# Editing a minibinder against elongation factor 1-beta

The target is elongation factor 1-beta from TACK group archaea, a nucleotide exchange factor in protein synthesis.

Target sequence: MSKVAVLLRVLPDDAETKPEELYKKIAAALPEKYQVAQYQAEPIAFGLEALRMVILMPEETEGGTEELETIIQSVQGVSQVDVLNVTRFSG

Starting minibinder, 88 residues: SNYVSKKQANLIISIILYNAIYFSQVNPDKSMEIFYLLIELQGASRSERLSIVEKIIDLMYEILKEATDEEIKEIIKDVIRRVEEIIN

The two are predicted to dock like this:
Amino acid sequence: MSKVAVLLRVLPDDAETKPEELYKKIAAALPEKYQVAQYQAEPIAFGLEALRMVILMPEETEGGTEELETIIQSVQGVSQVDVLNVTRFSG
Amino acid sequence: SNYVSKKQANLIISIILYNAIYFSQVNPDKSMEIFYLLIELQGASRSERLSIVEKIIDLMYEILKEATDEEIKEIIKDVIRRVEEIIN
């Protein structure tokens, strides 16, 4: 199996939005080729948490992570999307 | 076995990544630790792989102990069994 794991940090636009809520909205918006492998709350500042996610996508995805970033950025409640790491796993 | 081959490592990585969401539902912090170990495993030399896989297995057992949902427990047990079969 050839998959690319994309590690993302997603900032909410409202400090009271919990990472779990943001994750659910993002997961609902993703096409099937993008699988959420895991997620985690990341404390950034007092009272503010980001959503850290690992998303799996096919190795041969045209444009790399561009579509993924665009979709997540369009989700209501998302302020910012940062790609922290892209790792290709050979199968 | 004293060693984990590249092919075995790739198979282990595939099994765990496909099922990672179930581990994350039980303990997201430890699940993320496993993810970083999978990255390390892919880049590891032949002599390093077994040690990394053993660390991953230890974390999977820790997560299993925390699981309360029976369906998730069975999935985690199955993943552990499959990984252990590959290295034994």

The site lies mostly on the target's β-strands. It includes the stretch from Q35 to Q40, the hydrophobic side chains of V54, L56 and F89, and the tail ending in S90 and G91.

The starting binder meets this surface with two helices. On helix 1, I13 and L17 lie against target F89, while I21 and S24 hydrogen-bond to the target's backbone. Helix 2 sets M32 and F35 against target V54, with polar contacts on either side.

Every structure and binding outcome here comes from computation rather than experiment. Each design is made from and compared with the parent sequence, meaning the best one so far.

## N10L/S14I/Y36F

The N10L/S14I/Y36F variant looks, in the model, like a worse binder than the parent sequence. Binder L10 gains packing against target F89 and S90, while I14 only grazes target M1. F36 still meets target L7 but lacks the hydroxyl that hydrogen-bonded to target R52. Elsewhere, binder M32 trades target R52 for L7, I39 gains target T87, and F35 loses target F89. The lost contacts may outweigh the new ones, though no edit can be singled out.

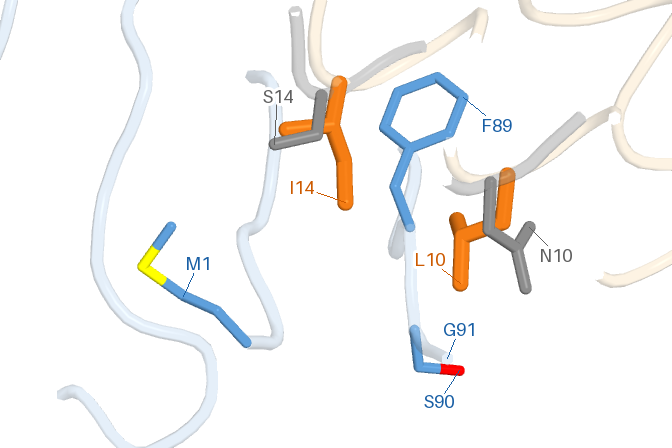
N10L and S14I beside target M1, F89, S90 and G91, with old side chains gray, new ones orange and target residues blue. These views use one predicted model apiece and draw its polar contacts as dashes; some don't hold up in repeat predictions, and the text doesn't count them.

## L17V

If L17V is tested, it is predicted to come out far behind the parent sequence. Binder L17, on helix 1, rests against target L56 and F89, and with valine there the model finds no reliable binding arrangement. Valine is also hydrophobic, but it is shorter and its β-branch suits helices less well, so it probably cannot fill the same space.

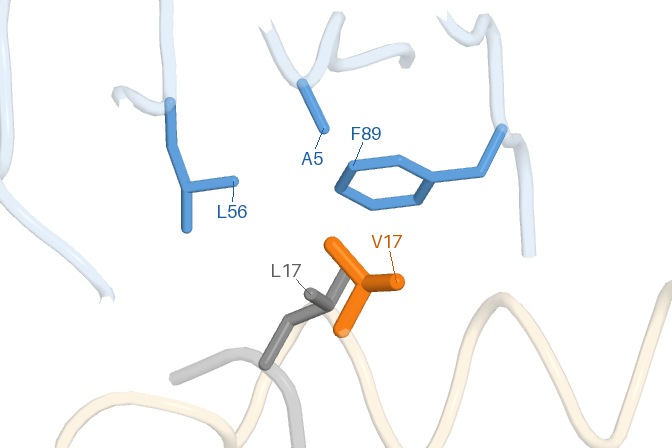
L17V with target A5, L56 and F89.

## S14W/I21Y/I39Y

As I read the prediction, S14W/I21Y/I39Y is a large loss for binding. Binder I21 sits against target A37 and Y39 and shares a backbone hydrogen bond with A37, whereas binder S14 and I39 make little or no contact. With aromatic rings at all three positions, the binder cannot be placed with confidence. A backbone bond needs a close approach, which the added bulk may prevent.

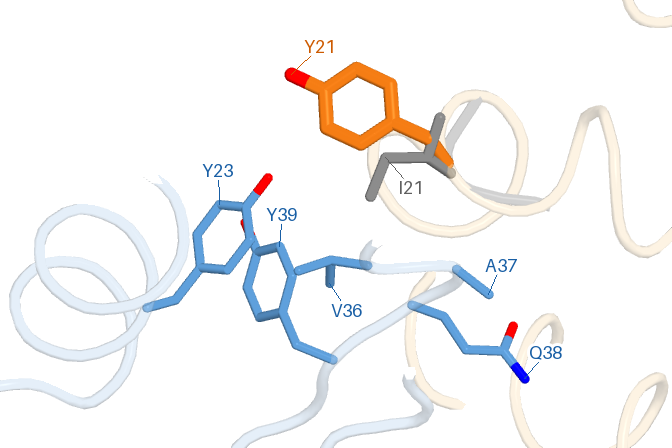
I21Y, with the variant laid onto the parent's pose, near target Y23, V36, A37, Q38 and Y39.

## L17M/D29H/Q42Y

Predicted affinity for the L17M/D29H/Q42Y variant stays about the same. The binder, however, sits differently. Its residue 17 leaves target L56 and F89 for I44, and H29 loses the aspartate's hydrogen bond to target Q40. Y42 lies against target F46, giving up the glutamine's bonds to the backbone of target R88 and S90. Similar outcomes can thus hide different interfaces. The starting sequence remains the parent.

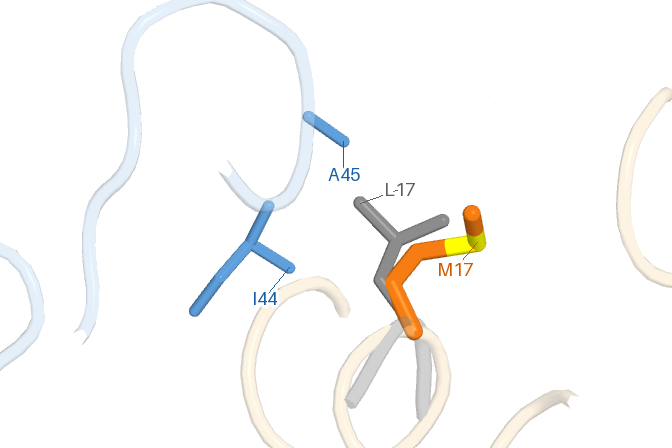
L17M, with the old binder laid onto the new pose, near target I44 and A45.

## Y18D/Q42D/R81K

Binding-wise, the Y18D/Q42D/R81K variant is predicted to be improved. On helix 1, Y18 only brushed target Q35, but D18 forms a salt bridge with target K3 and a backbone hydrogen bond with Q35. On helix 2, D42 stays against target F89 and bonds to both the backbone and side chain of S90, though no longer to R88. K81, on helix 4, makes no lasting contact.

Binder K6 also gains a bond to target S90 and I39 reaches target T87, while M32 loses target Q40. The two carboxylates plausibly suit the donors and positive charge bordering the hydrophobic patch, but neither is tested alone. All three edits enter the parent sequence.

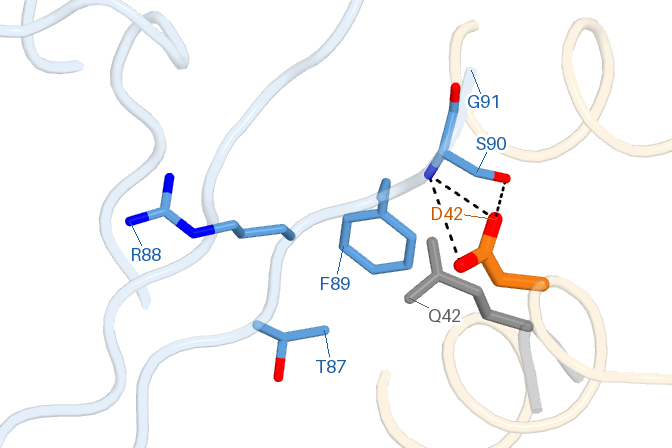
Q42D with target T87, R88, F89, S90 and G91.

## E85D

For the E85D variant, the modelled interface binds about as well as before. The edit shortens an acidic side chain on helix 4, and neither version engages the target. Binder S31 picks up a backbone hydrogen bond with target Q38, to no evident benefit, and the edit is not kept.

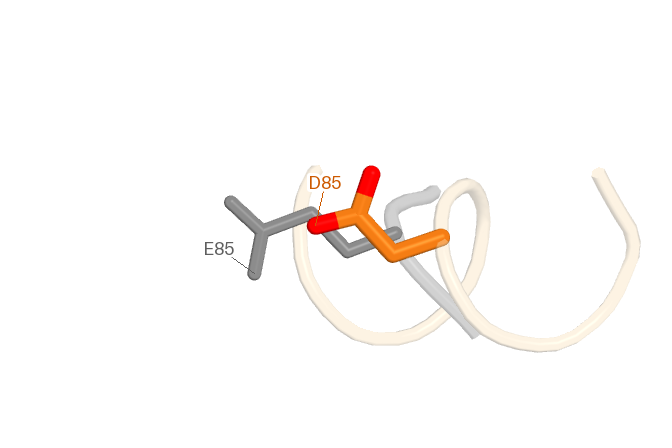
E85D, with no target residue near enough to draw.

## S24L/Q25F/S31N

The S24L/Q25F/S31N variant looks like a far worse binder than the parent sequence in the prediction, which yields no dependable complex. In the parent, binder S24 nestles against target Q38 and bonds to the backbone of Y39, S31 bonds to target Q38, and Q25 skims target Y39. Leucine at 24 removes a hydroxyl and adds bulk close to the strand, a possible cause, although the other edits could contribute.

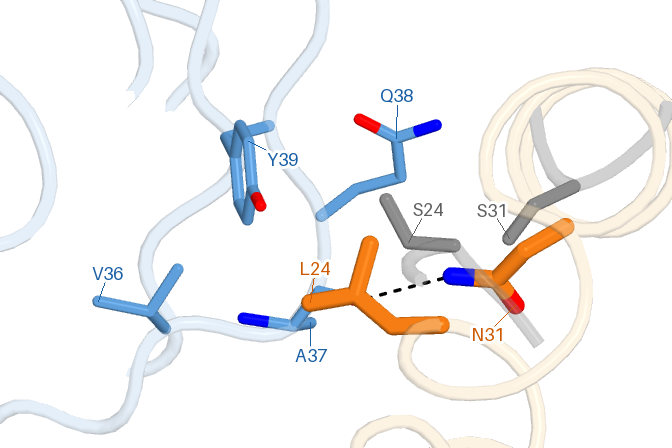
S24L and S31N with target V36, A37, Q38 and Y39.

## S24L/D29T/M32S

If tested, S24L/D29T/M32S is expected to fall far behind the parent sequence. Binder position 24 again loses its hydroxyl, T29 replaces the aspartate that bonded to target Q40, and S32 is much shorter than the methionine that spanned target Q38, R52 and V54. No convincing complex emerges. Both designs containing S24L fare badly, which casts suspicion on that edit without isolating it.

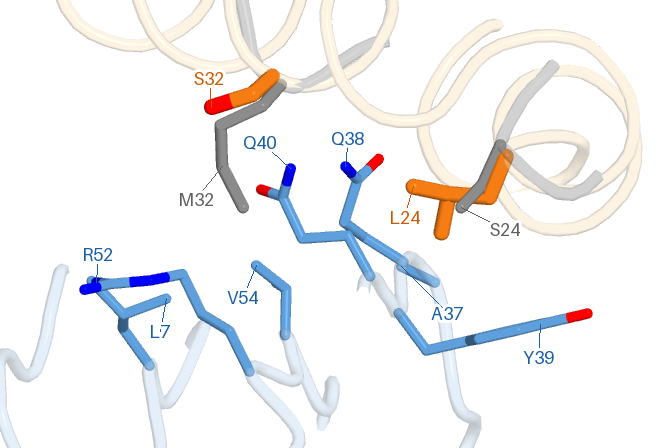
M32S and S24L, with the variant laid onto the parent's pose, near target L7, A37, Q38, Y39, Q40, R52 and V54.

## S31V/S45K/E54Y

The way I see it, S31V/S45K/E54Y is a predicted gain for binding. On helix 2, V31 replaces serine's hydrogen bond to target Q38 with packing, and binder P28 now leans on Q38 too. Neither K45, in a binder loop, nor Y54, on helix 3, holds onto the target.

Glutamine has a nonpolar stem beneath its amide, and covering it may be worth more than a hydrogen bond that water could also supply. The gain comes even though binder D18 loses its salt bridge to target K3 and M32 loses target R52. All three edits are carried forward.

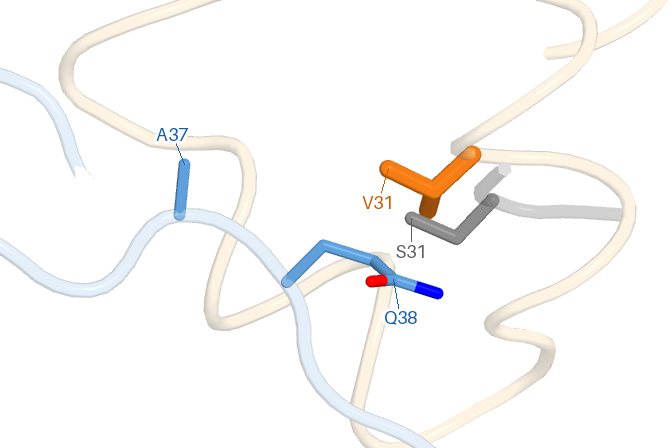
S31V with target A37 and Q38.

## S14E/A20L/M32S

Predicted affinity for the S14E/A20L/M32S variant goes down sharply, and its placement becomes uncertain. In the parent sequence, binder A20 fits against target A37, M32 covers target Q38 and V54, and S14 has no regular partner. Leucine may overfill the close alanine-to-alanine contact, while serine at 32 may leave a gap.

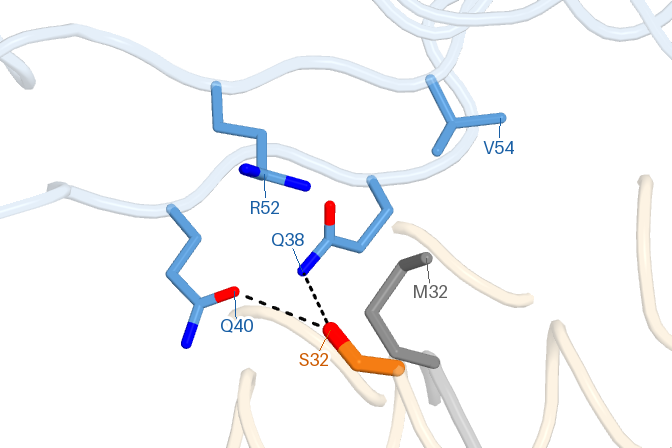
M32S with target Q38, Q40, R52 and V54.

## M32H

In terms of predicted binding, the M32H variant is severely impaired. The methionine's packing against target Q38 and V54 disappears, and histidine manages only a glancing contact with target R52. This single edit shows that binder position 32 matters in its own right. A long, flexible, nonpolar chain probably fits here in a way that neither a polar ring nor a small serine can.

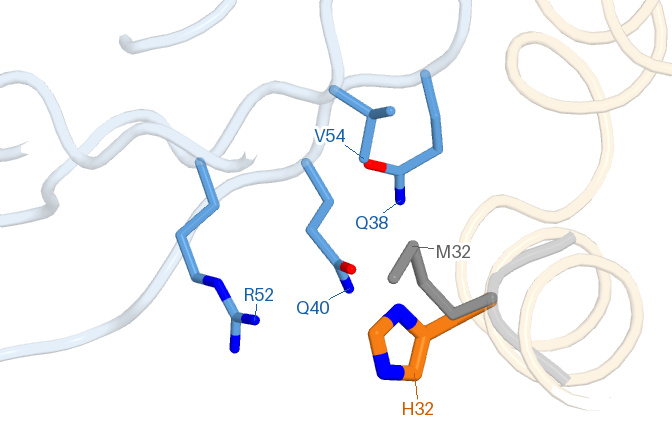
M32H with target Q38, Q40, R52 and V54.

## S24L/F35Y/D42F

For the S24L/F35Y/D42F variant, the interface is computed to bind far worse, with no trustworthy arrangement of the two chains. Besides repeating S24L, this design adds a hydroxyl to binder F35, whose ring lies among the nonpolar target residues A5, V54 and F89. It also removes the D42 carboxylate that bonds to target S90. Any of these could be costly.

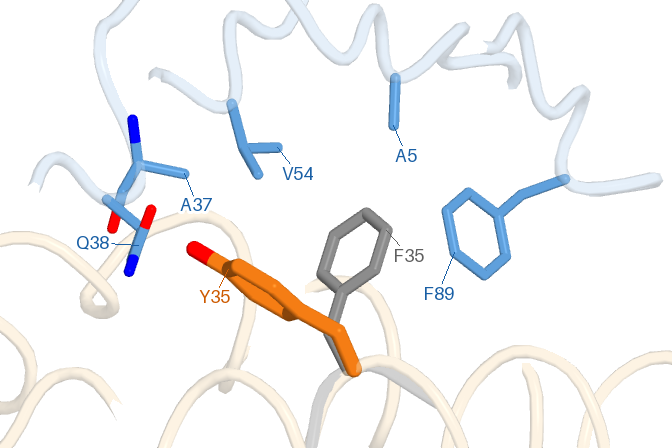
F35Y, with the variant laid onto the parent's pose, near target A5, A37, Q38, V54 and F89.

## L17D/P28N/D29P

The modelled L17D/P28N/D29P variant looks like a much worse binder than the parent sequence, and it finds no clear seat on the target. D17 puts a charge where leucine met target L56 and F89, and burying an unpaired charge is expensive. At the start of helix 2, the other edits replace P28, which contacts target Q38 and Q40, and D29, which bonds to Q40. Moving the proline may also disturb that helix.

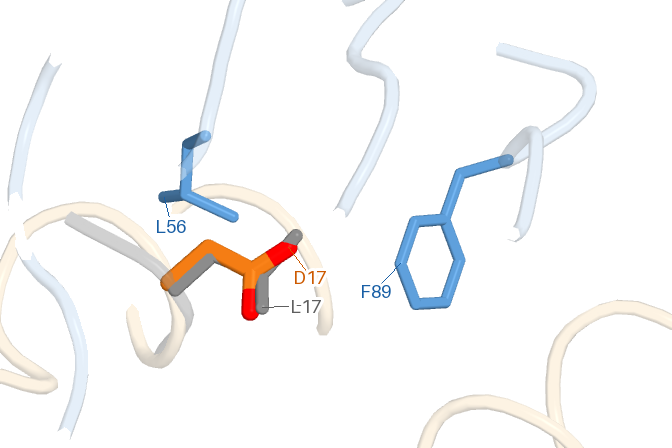
L17D, with the variant laid onto the parent's pose, near target L56 and F89.

## I13L/F35M/L38F

Put to the test, I13L/F35M/L38F is expected to come out behind the parent sequence. All three original binder residues touch target F89. After the edits the binder shifts: L13 meets target F46 and L48, M35 meets target L11, and F38 hardly reaches target A45 and F46. Every replacement is hydrophobic, which suggests that the fit around F89 depends on shape as well.

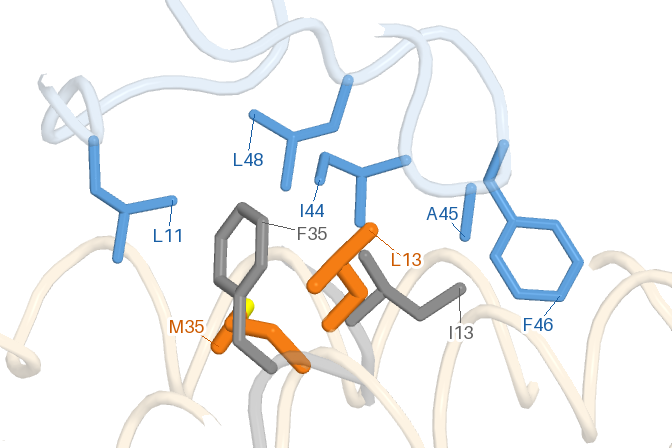
F35M and I13L, with the old binder laid onto the new pose, near target L11, I44, A45, F46 and L48.

## G43N

My reading of the model is that G43N is a gain for binding. Neither glycine nor asparagine at this helix 2 position keeps contact with the target, so the contacts do not explain the result. Replacing a flexible glycine might steady the helix beside binder D42, but that is conjecture. The edit joins the parent sequence.

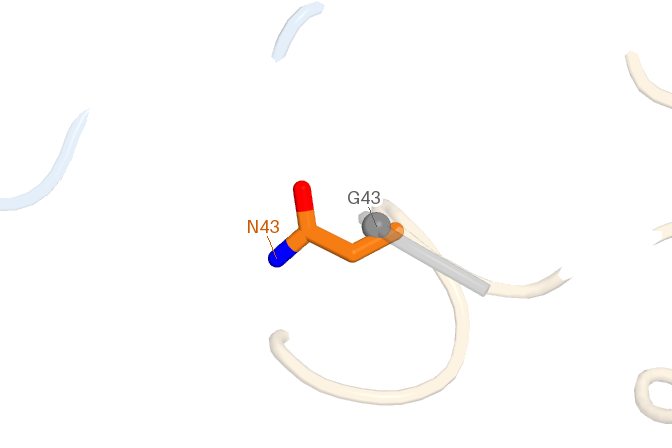
G43N, with no target residue near enough to draw.

## L17H/I21Q/L38R

Predicted affinity for the L17H/I21Q/L38R variant drops steeply. In the parent sequence, binder L17 and L38 both touch target F89, and I21 lies along target V36, A37 and Y39. With polar or charged side chains in their place, the model cannot settle on a complex, probably because too much hydrophobic packing is gone. The edits are discarded.

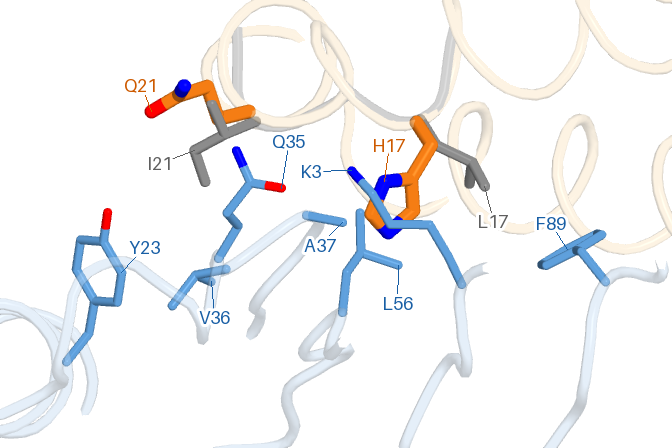
I21Q and L17H, with the variant laid onto the parent's pose, near target K3, Y23, Q35, V36, A37, L56 and F89.

## The final sequence

The best design overall carries Y18D/S31V/Q42D/G43N/S45K/E54Y/R81K and is predicted to bind far better than the start. Its interface is modelled with confidence, and the salt bridge from binder D18 to target K3 is present again.

Final sequence: SNYVSKKQANLIISIILDNAIYFSQVNPDKVMEIFYLLIELDNAKRSERLSIVYKIIDLMYEILKEATDEEIKEIIKDVIKRVEEIIN

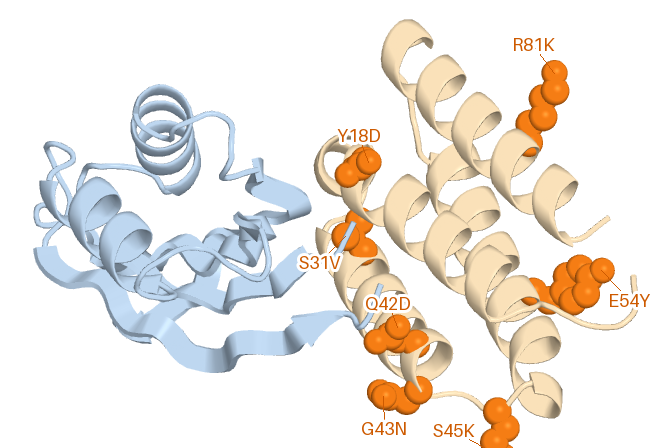
The final complex, with the target pale blue, the binder pale orange and side chains that differ from the start as orange spheres.

## What this target wants from a binder

The predictions favor a closely fitted hydrophobic cluster around target F89, made of binder I13, L17, L38 and I39, with M32 and F35 covering target V54. Single edits give the clearest evidence, supporting leucine over valine at 17 and methionine over histidine at 32.

Along the target strand from V36 to Q40, the favored binder keeps a small A20, an aliphatic I21, a hydrogen-bonding S24, and P28 and D29 at the start of helix 2, with valine at 31 against target Q38. At the rim, it has aspartates at 18 and 42, facing target K3 and S90. These preferences come from grouped edits and are less certain. Asparagine is favored over glycine at binder position 43, despite having no steady partner.

The predictions argue against polar or charged residues in the hydrophobic patch, extra bulk at binder positions 20, 21 and 24, and treating one hydrophobic side chain as interchangeable with another.